Mutations in a nanobody designed against a Helicobacter rhodanese domain-containing protein

The nanobody covers a surface of helices and adjoining loops on a rhodanese domain-containing protein from Helicobacter, where nonpolar side chains lie among polar and acidic ones. All structures and outcomes described here come from computation, not from an assay.

Target sequence: MQYYGKNYKSLAKAVYKEDLKDILENEEWICVDIRMPEDFRRGHLRGARNITTQEELQEVLNQDKKILINCYLGHSASLLGTDLVEAGYLNIYYLDEAVANCL

Starting nanobody sequence: QVQLVETGGGLVQPGGSLRLSCTASGFSMEMFVMNWVRQAPGKGLEWLSGISLFDVKTYYADSVKGRFTISRDNAKNTLYLQMNSLQPDDTAVYFCARDSPRSYDGGFDYWGQGTQVTVSS

In silico complex, binder last:
């Protein structure tokens, strides 16, 4: 298996600030934010959904789109990314940067 | 206010089974990696098991793999550890612990008070 990421390693593919322009404007992507709701409300990637339950995550996974996961710094997203790839999902990406630097 | 409360400890004979519970308040447990850790008398902390965000995967230390099962009931905000084939060296205080979502290197930001498990004849 190949690992990705400069900051946090993951089996999911790493995404950086310079890549976001092509992702946030692309209907073939769903952007998922796994931070606490209060931090999400203070600022988030354009068009991102705050996912707070297993059911919400499964709904996103069922949509056959590329999924970008962000957290605060990249660590939790890298872990969830690996877990999802090991569970058999192939379209998983994570933001390997602090989300605050990308707003 | 974040709290974690472990229950279900007790005295059990070798070969016996026990189920521990950890009930969370002040946060939604499924948004966090949750862990079981134990401390045997006179020893350091030993990580035993973890469950990922949104229950995608479970993880086990080699010392408990096949004997212990972590699970979570998100509707009850409760984490479980099913412990089978218990032996005297499983005697310890058992804690549940929450992974920090904001730490650069990870680590646990909240712990329960622990529940005593004693395996003895």
């Amino acid at each position: 298996m190949q690992y990705y990421g400069k900051n946090y390693k993951s089996l999911a593919k790493a995404v950086y600030k310079e890549d976001l322009k092509d992702i946030l404007e692309n209907e073939e992507w769903i952007c998922v934010d796994i931070r606490m709701p209060e931090d999400f409300r203070r600022g988030h990637l354009r068009g991102a959904r705050n996912i707070t339950t297993q059911e919400e995550l499964q709904e996103v996974l069922n949509q056959d789109k590329k999924i970008l996961i962000n957290c605060y710094l990249g660590h939790s997203a890298s872990l969830l990314g690996t877990d999802l790839v090991e569970a058999g999902y192939l379209n998983i990406y994570y933001l390997d940067e602090a989300v605050a630097n990308c707003l | 206010q974040v709290q974690l409360v472990e229950t279900g400890g007790g005295l059990v004979q070798p070969g016996g089974s026990l189920r521990l519970s950890c009930t969370a308040s002040g946060f939604s447990m499924e948004m966090f990696v949750m862990n079981w850790v134990r401390q045997a008398p006179g020893k350091g902390l030993e990580w035993l098991s973890g469950i990922s965000l949104f229950d995608v995967k479970t993880y086990y230390a080699d010392s408990v793999k096949g004997r212990f099962t972590i699970s979570r009931d998100n509707a009850k905000n409760t984490l479980y550890l099913q412990m089978n084939s218990l032996q005297p060296d499983d005697t310890a205080v058992y804690f549940c612990a929450r992974d920090s979502p904001r730490s650069y290197d990870g680590g646990f930001d909240y712990w329960g008070q622990g529940t005593q498990v004693t395996v003895s004849s």

Residues are numbered sequentially along each chain, not by an antibody scheme. Each variant is made from, and compared with, the best design so far, called the parent sequence.

Relative to the starting sequence, K57A in CDR2 makes the nanobody a better predicted binder. The lysine lies against target D83 and forms a salt bridge with target E86, whereas alanine keeps only the D83 contact. Binder V56 gains a contact with target L80 and binder P101 with target Y72, while binder Y59 stops packing against target D83. Exposed salt bridges often contribute little, and the shorter side chain may let the loops settle more favorably. K57A is carried forward.

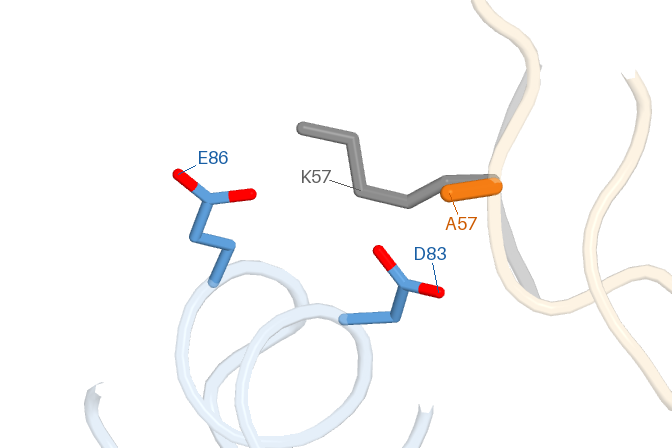
K57A beside target D83 and E86, with the old side chain in gray, the new one in orange and target residues in blue. Here and below, any dashes link polar atoms that lie close in one sampled model; only those that persist from model to model count as bonds in the text.

The neighboring mutation V56A is predicted to weaken binding greatly. Valine rests against the helical target residues L80, D83 and L84, and with alanine the nanobody cannot be placed reliably. The branched side chain probably supplies nonpolar contact that a lone methyl group cannot. V56 is retained.

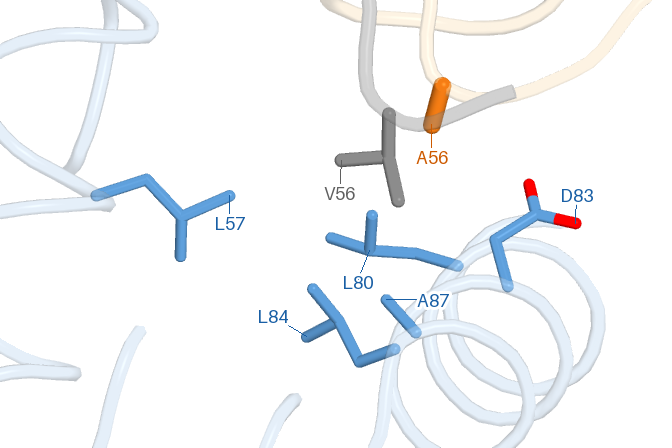
V56A with target L57, L80, D83, L84 and A87.

Carrying F54N in CDR2, the nanobody is expected to attach far less firmly. The phenyl ring sits among target I34, I51, T52, T53, Q54, L57 and L80, while the asparagine variant has no dependable binding mode. A small polar amide is presumably a poor filling for this largely hydrophobic pocket, and the mutation is dropped.

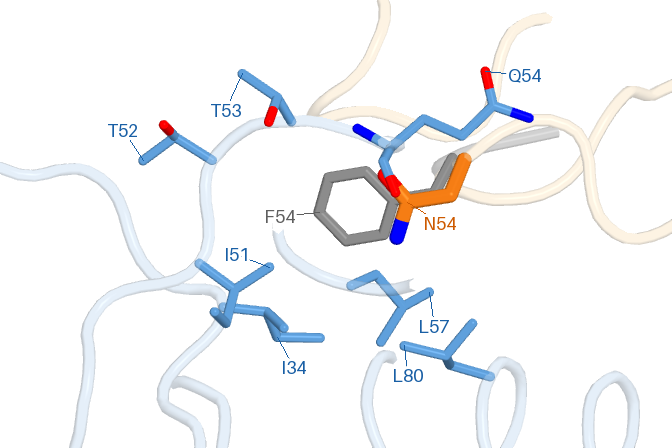
F54N, laid onto the earlier design's pose, among target I34, I51, T52, T53, Q54, L57 and L80.

Compared with the parent sequence, S28I in CDR1 gives a poorer predicted binder. Serine only grazes target T52, and isoleucine does little more, brushing target M36 and T52, while binder V56 loses its contact with target L80. Extra bulk at this edge may shift the nanobody without burying useful surface. Serine stays.

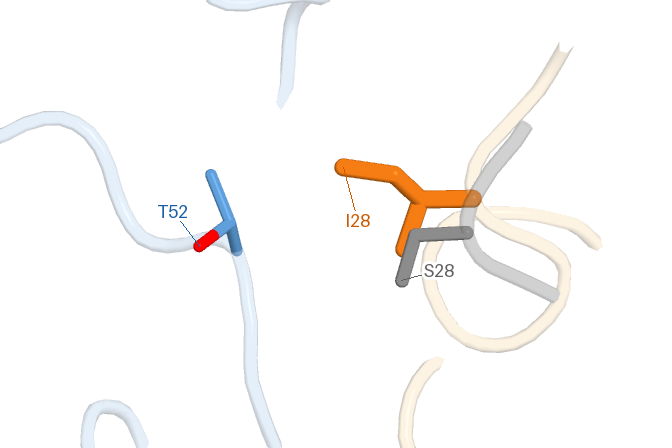
S28I next to target T52.

In CDR2, F54Y leaves modelled binding about as it is. Tyrosine keeps the pocket contacts of phenylalanine and adds a hydrogen bond to the backbone of target I51. Binder L53 and Y59 also come to rest against target L80 and D83, respectively. The shared ring appears to be what matters, and the new bond may merely repay the cost of removing the hydroxyl from water. The parent sequence keeps F54.

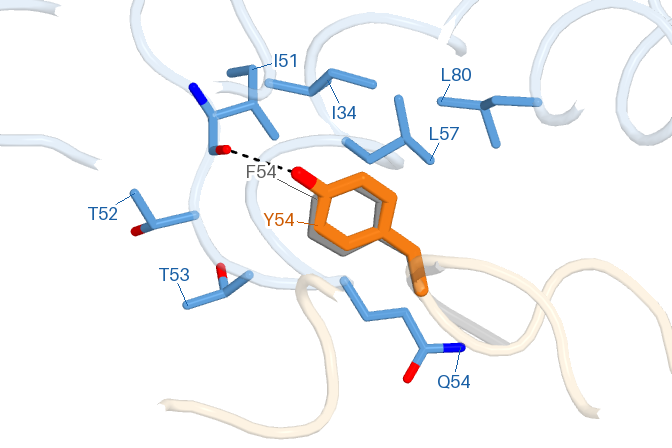
F54Y among target I34, I51, T52, T53, Q54, L57 and L80.

With L53W in CDR2, the nanobody is predicted to hold the target much less firmly. Leucine makes only glancing contact with target I34 and L80, yet tryptophan leaves the complex without a trustworthy arrangement. Light contact need not mean spare room, and the rigid indole is probably too large here. The variant is discarded.

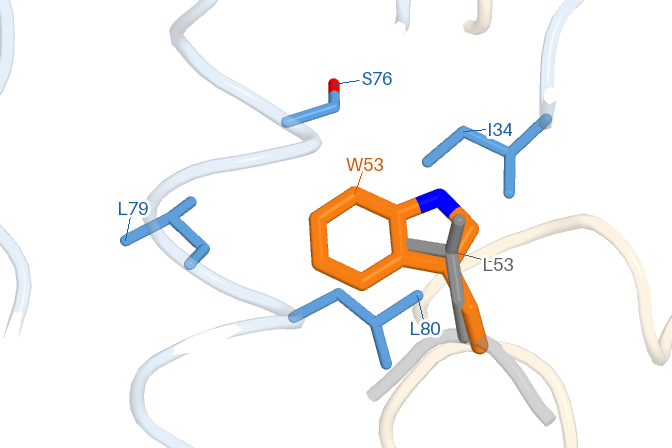
L53W with target I34, S76, L79 and L80.

Relative to the parent sequence, M31H in CDR1 makes a poorer binder by prediction. Histidine preserves methionine's contacts with target M36 and T52 and adds a hydrogen bond to the backbone of target I34, but binder P101 loses its contact with target Y72. A flexible nonpolar chain may fit here better than a polar ring, despite the added bond. M31 is kept.

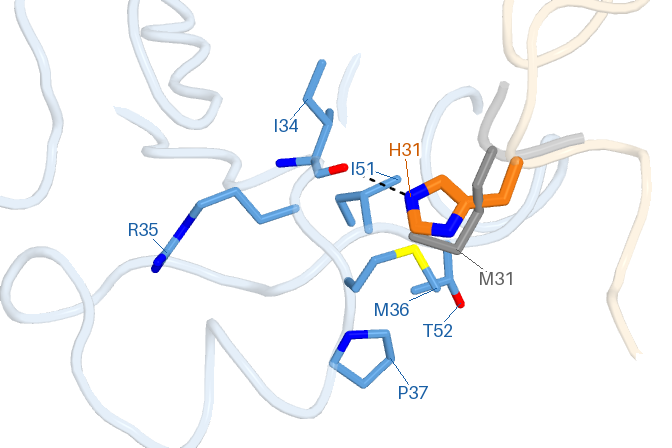
M31H with target I34, R35, M36, P37, I51 and T52.

The CDR3 mutation P101Q strengthens predicted binding. Both residues lie against target Y72, and binder Y59 regains its packing against target D83. These small changes do not fully explain the gain, although replacing proline may relax the loop, and glutamine offers an amide for hydrogen bonding. P101Q joins K57A in the parent sequence.

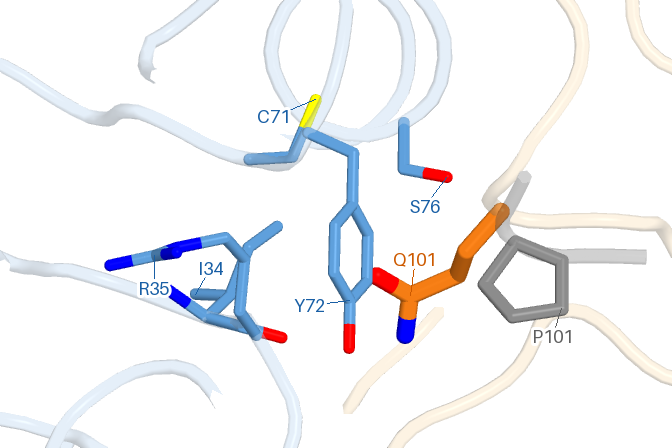
P101Q with target I34, R35, C71, Y72 and S76.

Carrying Y104E in CDR3, the nanobody is expected to attach about as firmly as before. In the parent sequence, tyrosine only skims target L73 and H75. Glutamate sits more closely against target L73, and binder Q101 gains a hydrogen bond to the backbone of target I34. The aromatic ring seems dispensable, but the mutation is not adopted at this step.

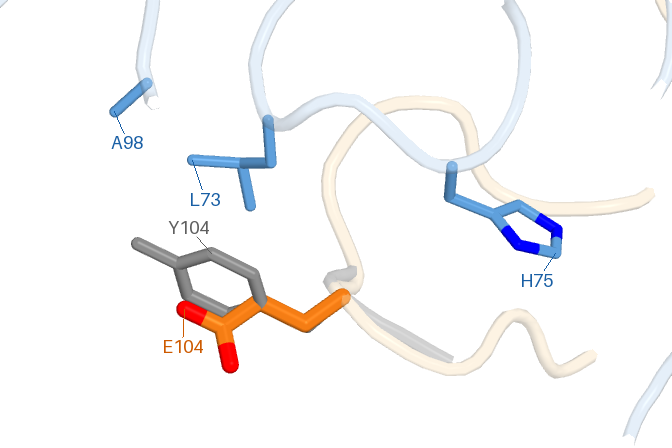
Y104E with target L73, H75 and A98.

Against the parent sequence, L53M in CDR2 together with D99Q and Y104E in CDR3 yields a better predicted binder. Leucine at binder position 53 by now contacts target S76, whereas methionine reaches target I34. Binder D99 gives up a hydrogen bond to target H75, and the glutamine replacing it just brushes target L79. The backbones of binder E104 and G106 form hydrogen bonds with target Y8 and H75, respectively, suggesting that CDR3 is better seated. Y104E alone is neutral and the other mutations are not tested singly, so the gain belongs to the set. All three are carried forward.

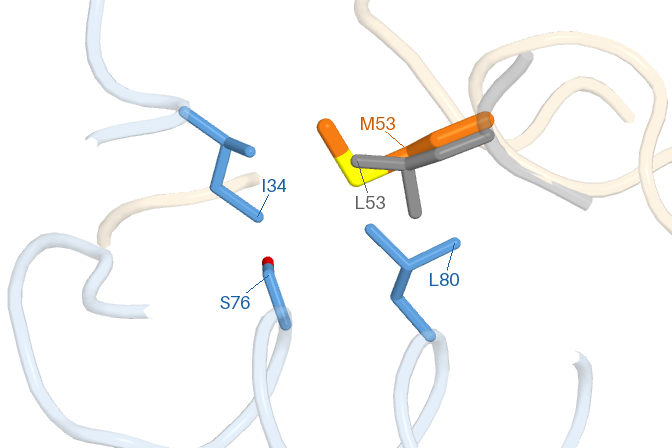
L53M with target I34, S76 and L80.

In CDR3, E104S leaves computed binding essentially unchanged. Serine makes the same hydrogen bond to target Y8 as glutamate. That bond uses the binder's backbone, which may explain why side-chain size and charge matter little here. E104 remains.

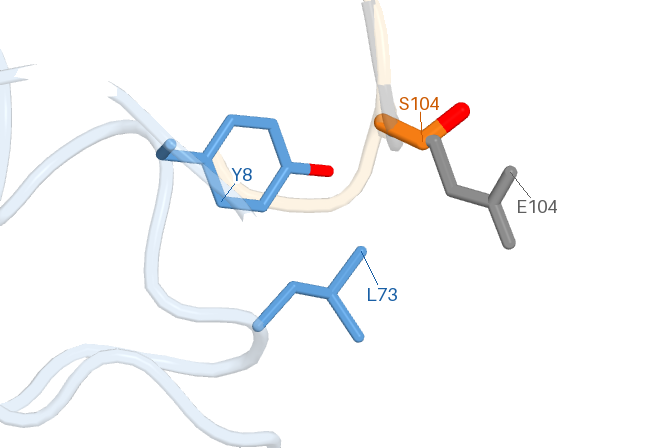
E104S with target Y8 and L73.

With M53I in CDR2, the nanobody is predicted to attach with roughly equal firmness. Methionine lies against target I34, while isoleucine makes only faint contact with target I34, S76 and L80. The position appears to accept medium-sized nonpolar side chains, in contrast to the bulkier tryptophan. The parent sequence keeps M53.

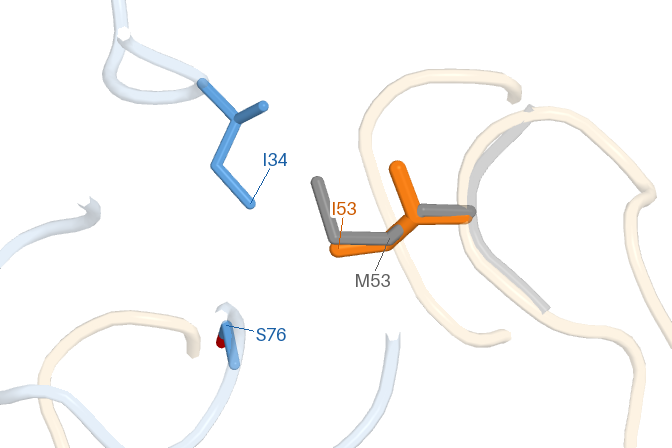
M53I with target I34 and S76.

Relative to the parent sequence, F54E in CDR2 makes a far poorer predicted binder. The ring that fills the pocket lined by target I34, I51, L57 and L80 is gone, and no reliable complex emerges. Burying a carboxylate among nonpolar groups is costly. Together with the asparagine and tyrosine variants, this suggests a need for a large, mostly nonpolar side chain. F54 stays.

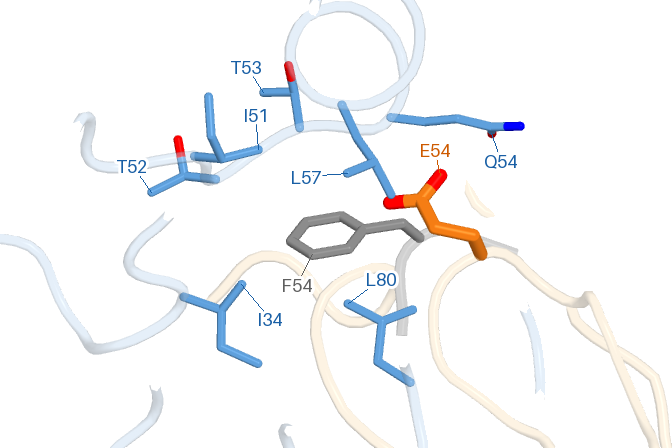
F54E among target I34, I51, T52, T53, Q54, L57 and L80.

The CDR3 mutation R102F leaves predicted binding much as it is. Arginine forms a salt bridge with target D39 and both packs against and hydrogen-bonds to target Y72. Phenylalanine loses the polar interactions but still contacts Y72 and reaches target M36, so nonpolar packing plausibly compensates. R102 is retained.

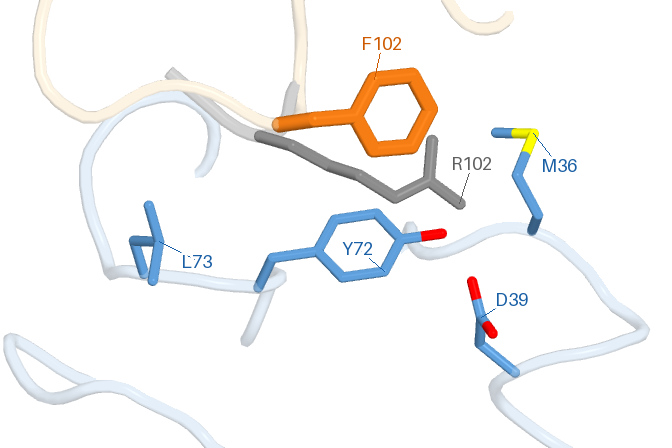
R102F with target M36, D39, Y72 and L73.

Carrying E30S in CDR1 with R102T and G106Q in CDR3, the nanobody is expected to attach far less firmly. Binder E30 lies against target T53 and hydrogen-bonds to the backbone of target Q54, whereas serine scarcely reaches target T52. Binder T102 still touches target Y72 but lacks arginine's salt bridge and hydrogen bond. Binder Q106 rests on target H75 without the backbone hydrogen bond that glycine makes. Polar links disappear at every mutated site, so no single mutation can be blamed, and none is kept.

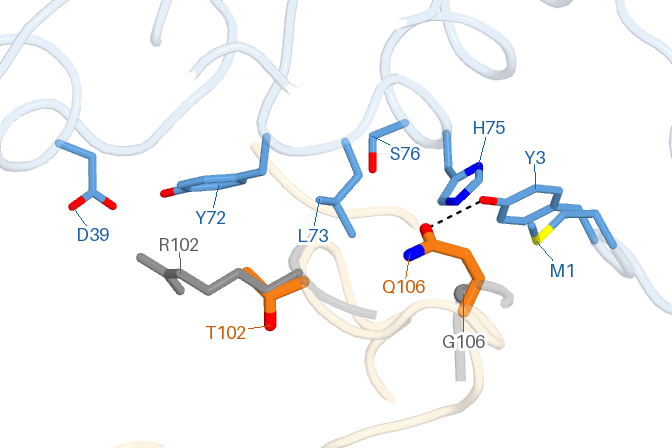
R102T and G106Q with target residues including D39, Y72, L73, H75 and S76.

Compared with the parent sequence, E30R in CDR1 gives a much poorer predicted binder. Arginine still contacts target T53, but its hydrogen bond goes to the backbone of target T52 instead of Q54. Glutamate accepts hydrogen bonds whereas arginine donates them, so the backbone at target Q54 probably loses a well-placed acceptor. E30 is kept.

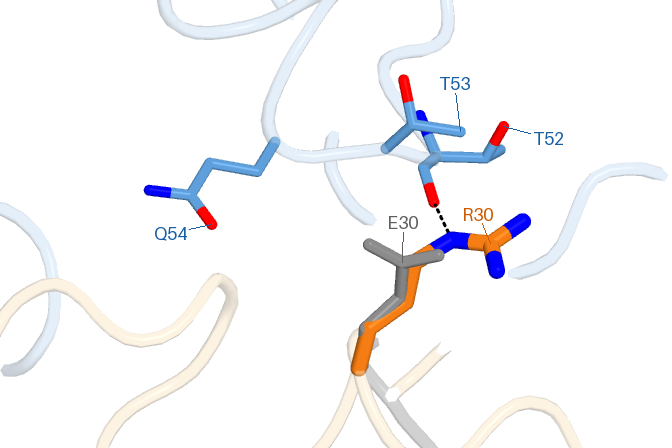
E30R with target T52, T53 and Q54.

The best design overall carries L53M, K57A, D99Q, P101Q and Y104E. It is predicted to bind far better than the starting nanobody, and its interface is modelled with confidence.

Final nanobody sequence: QVQLVETGGGLVQPGGSLRLSCTASGFSMEMFVMNWVRQAPGKGLEWLSGISMFDVATYYADSVKGRFTISRDNAKNTLYLQMNSLQPDDTAVYFCARQSQRSEDGGFDYWGQGTQVTVSS

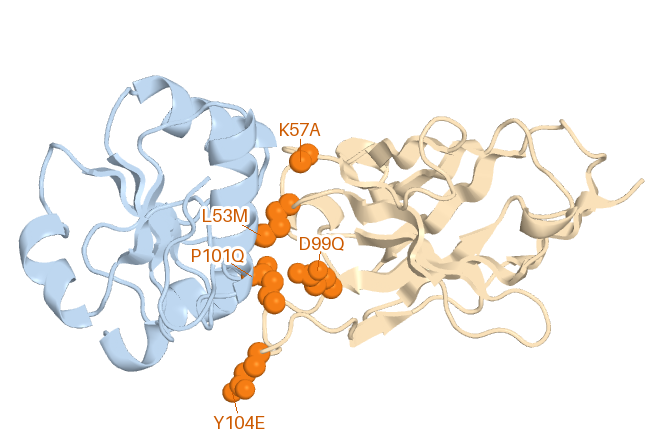
The whole final complex, with the target in pale blue, the nanobody in pale orange and side chains that differ from the start as orange spheres.

For this target, the predictions favor an aromatic ring at binder position 54, in the pocket formed by target I34, I51, L57 and L80. They also favor valine at binder position 56, against target D83 and L84, and glutamate at binder position 30, reaching the backbone of target Q54. Around these anchors, the preferred binder has methionine at 31, a medium-sized nonpolar residue at 53, alanine rather than lysine at 57, and glutamine rather than proline at 101. Binder position 102 can meet target Y72 with arginine or phenylalanine, and position 104 tolerates varied side chains, with the CDR3 backbone bonding to target Y8 and H75. The predictions disfavor a small polar or acidic residue at binder position 54, truncation at 56, tryptophan at 53, arginine at 30, histidine at 31, isoleucine at 28, and the combination of E30S, R102T and G106Q.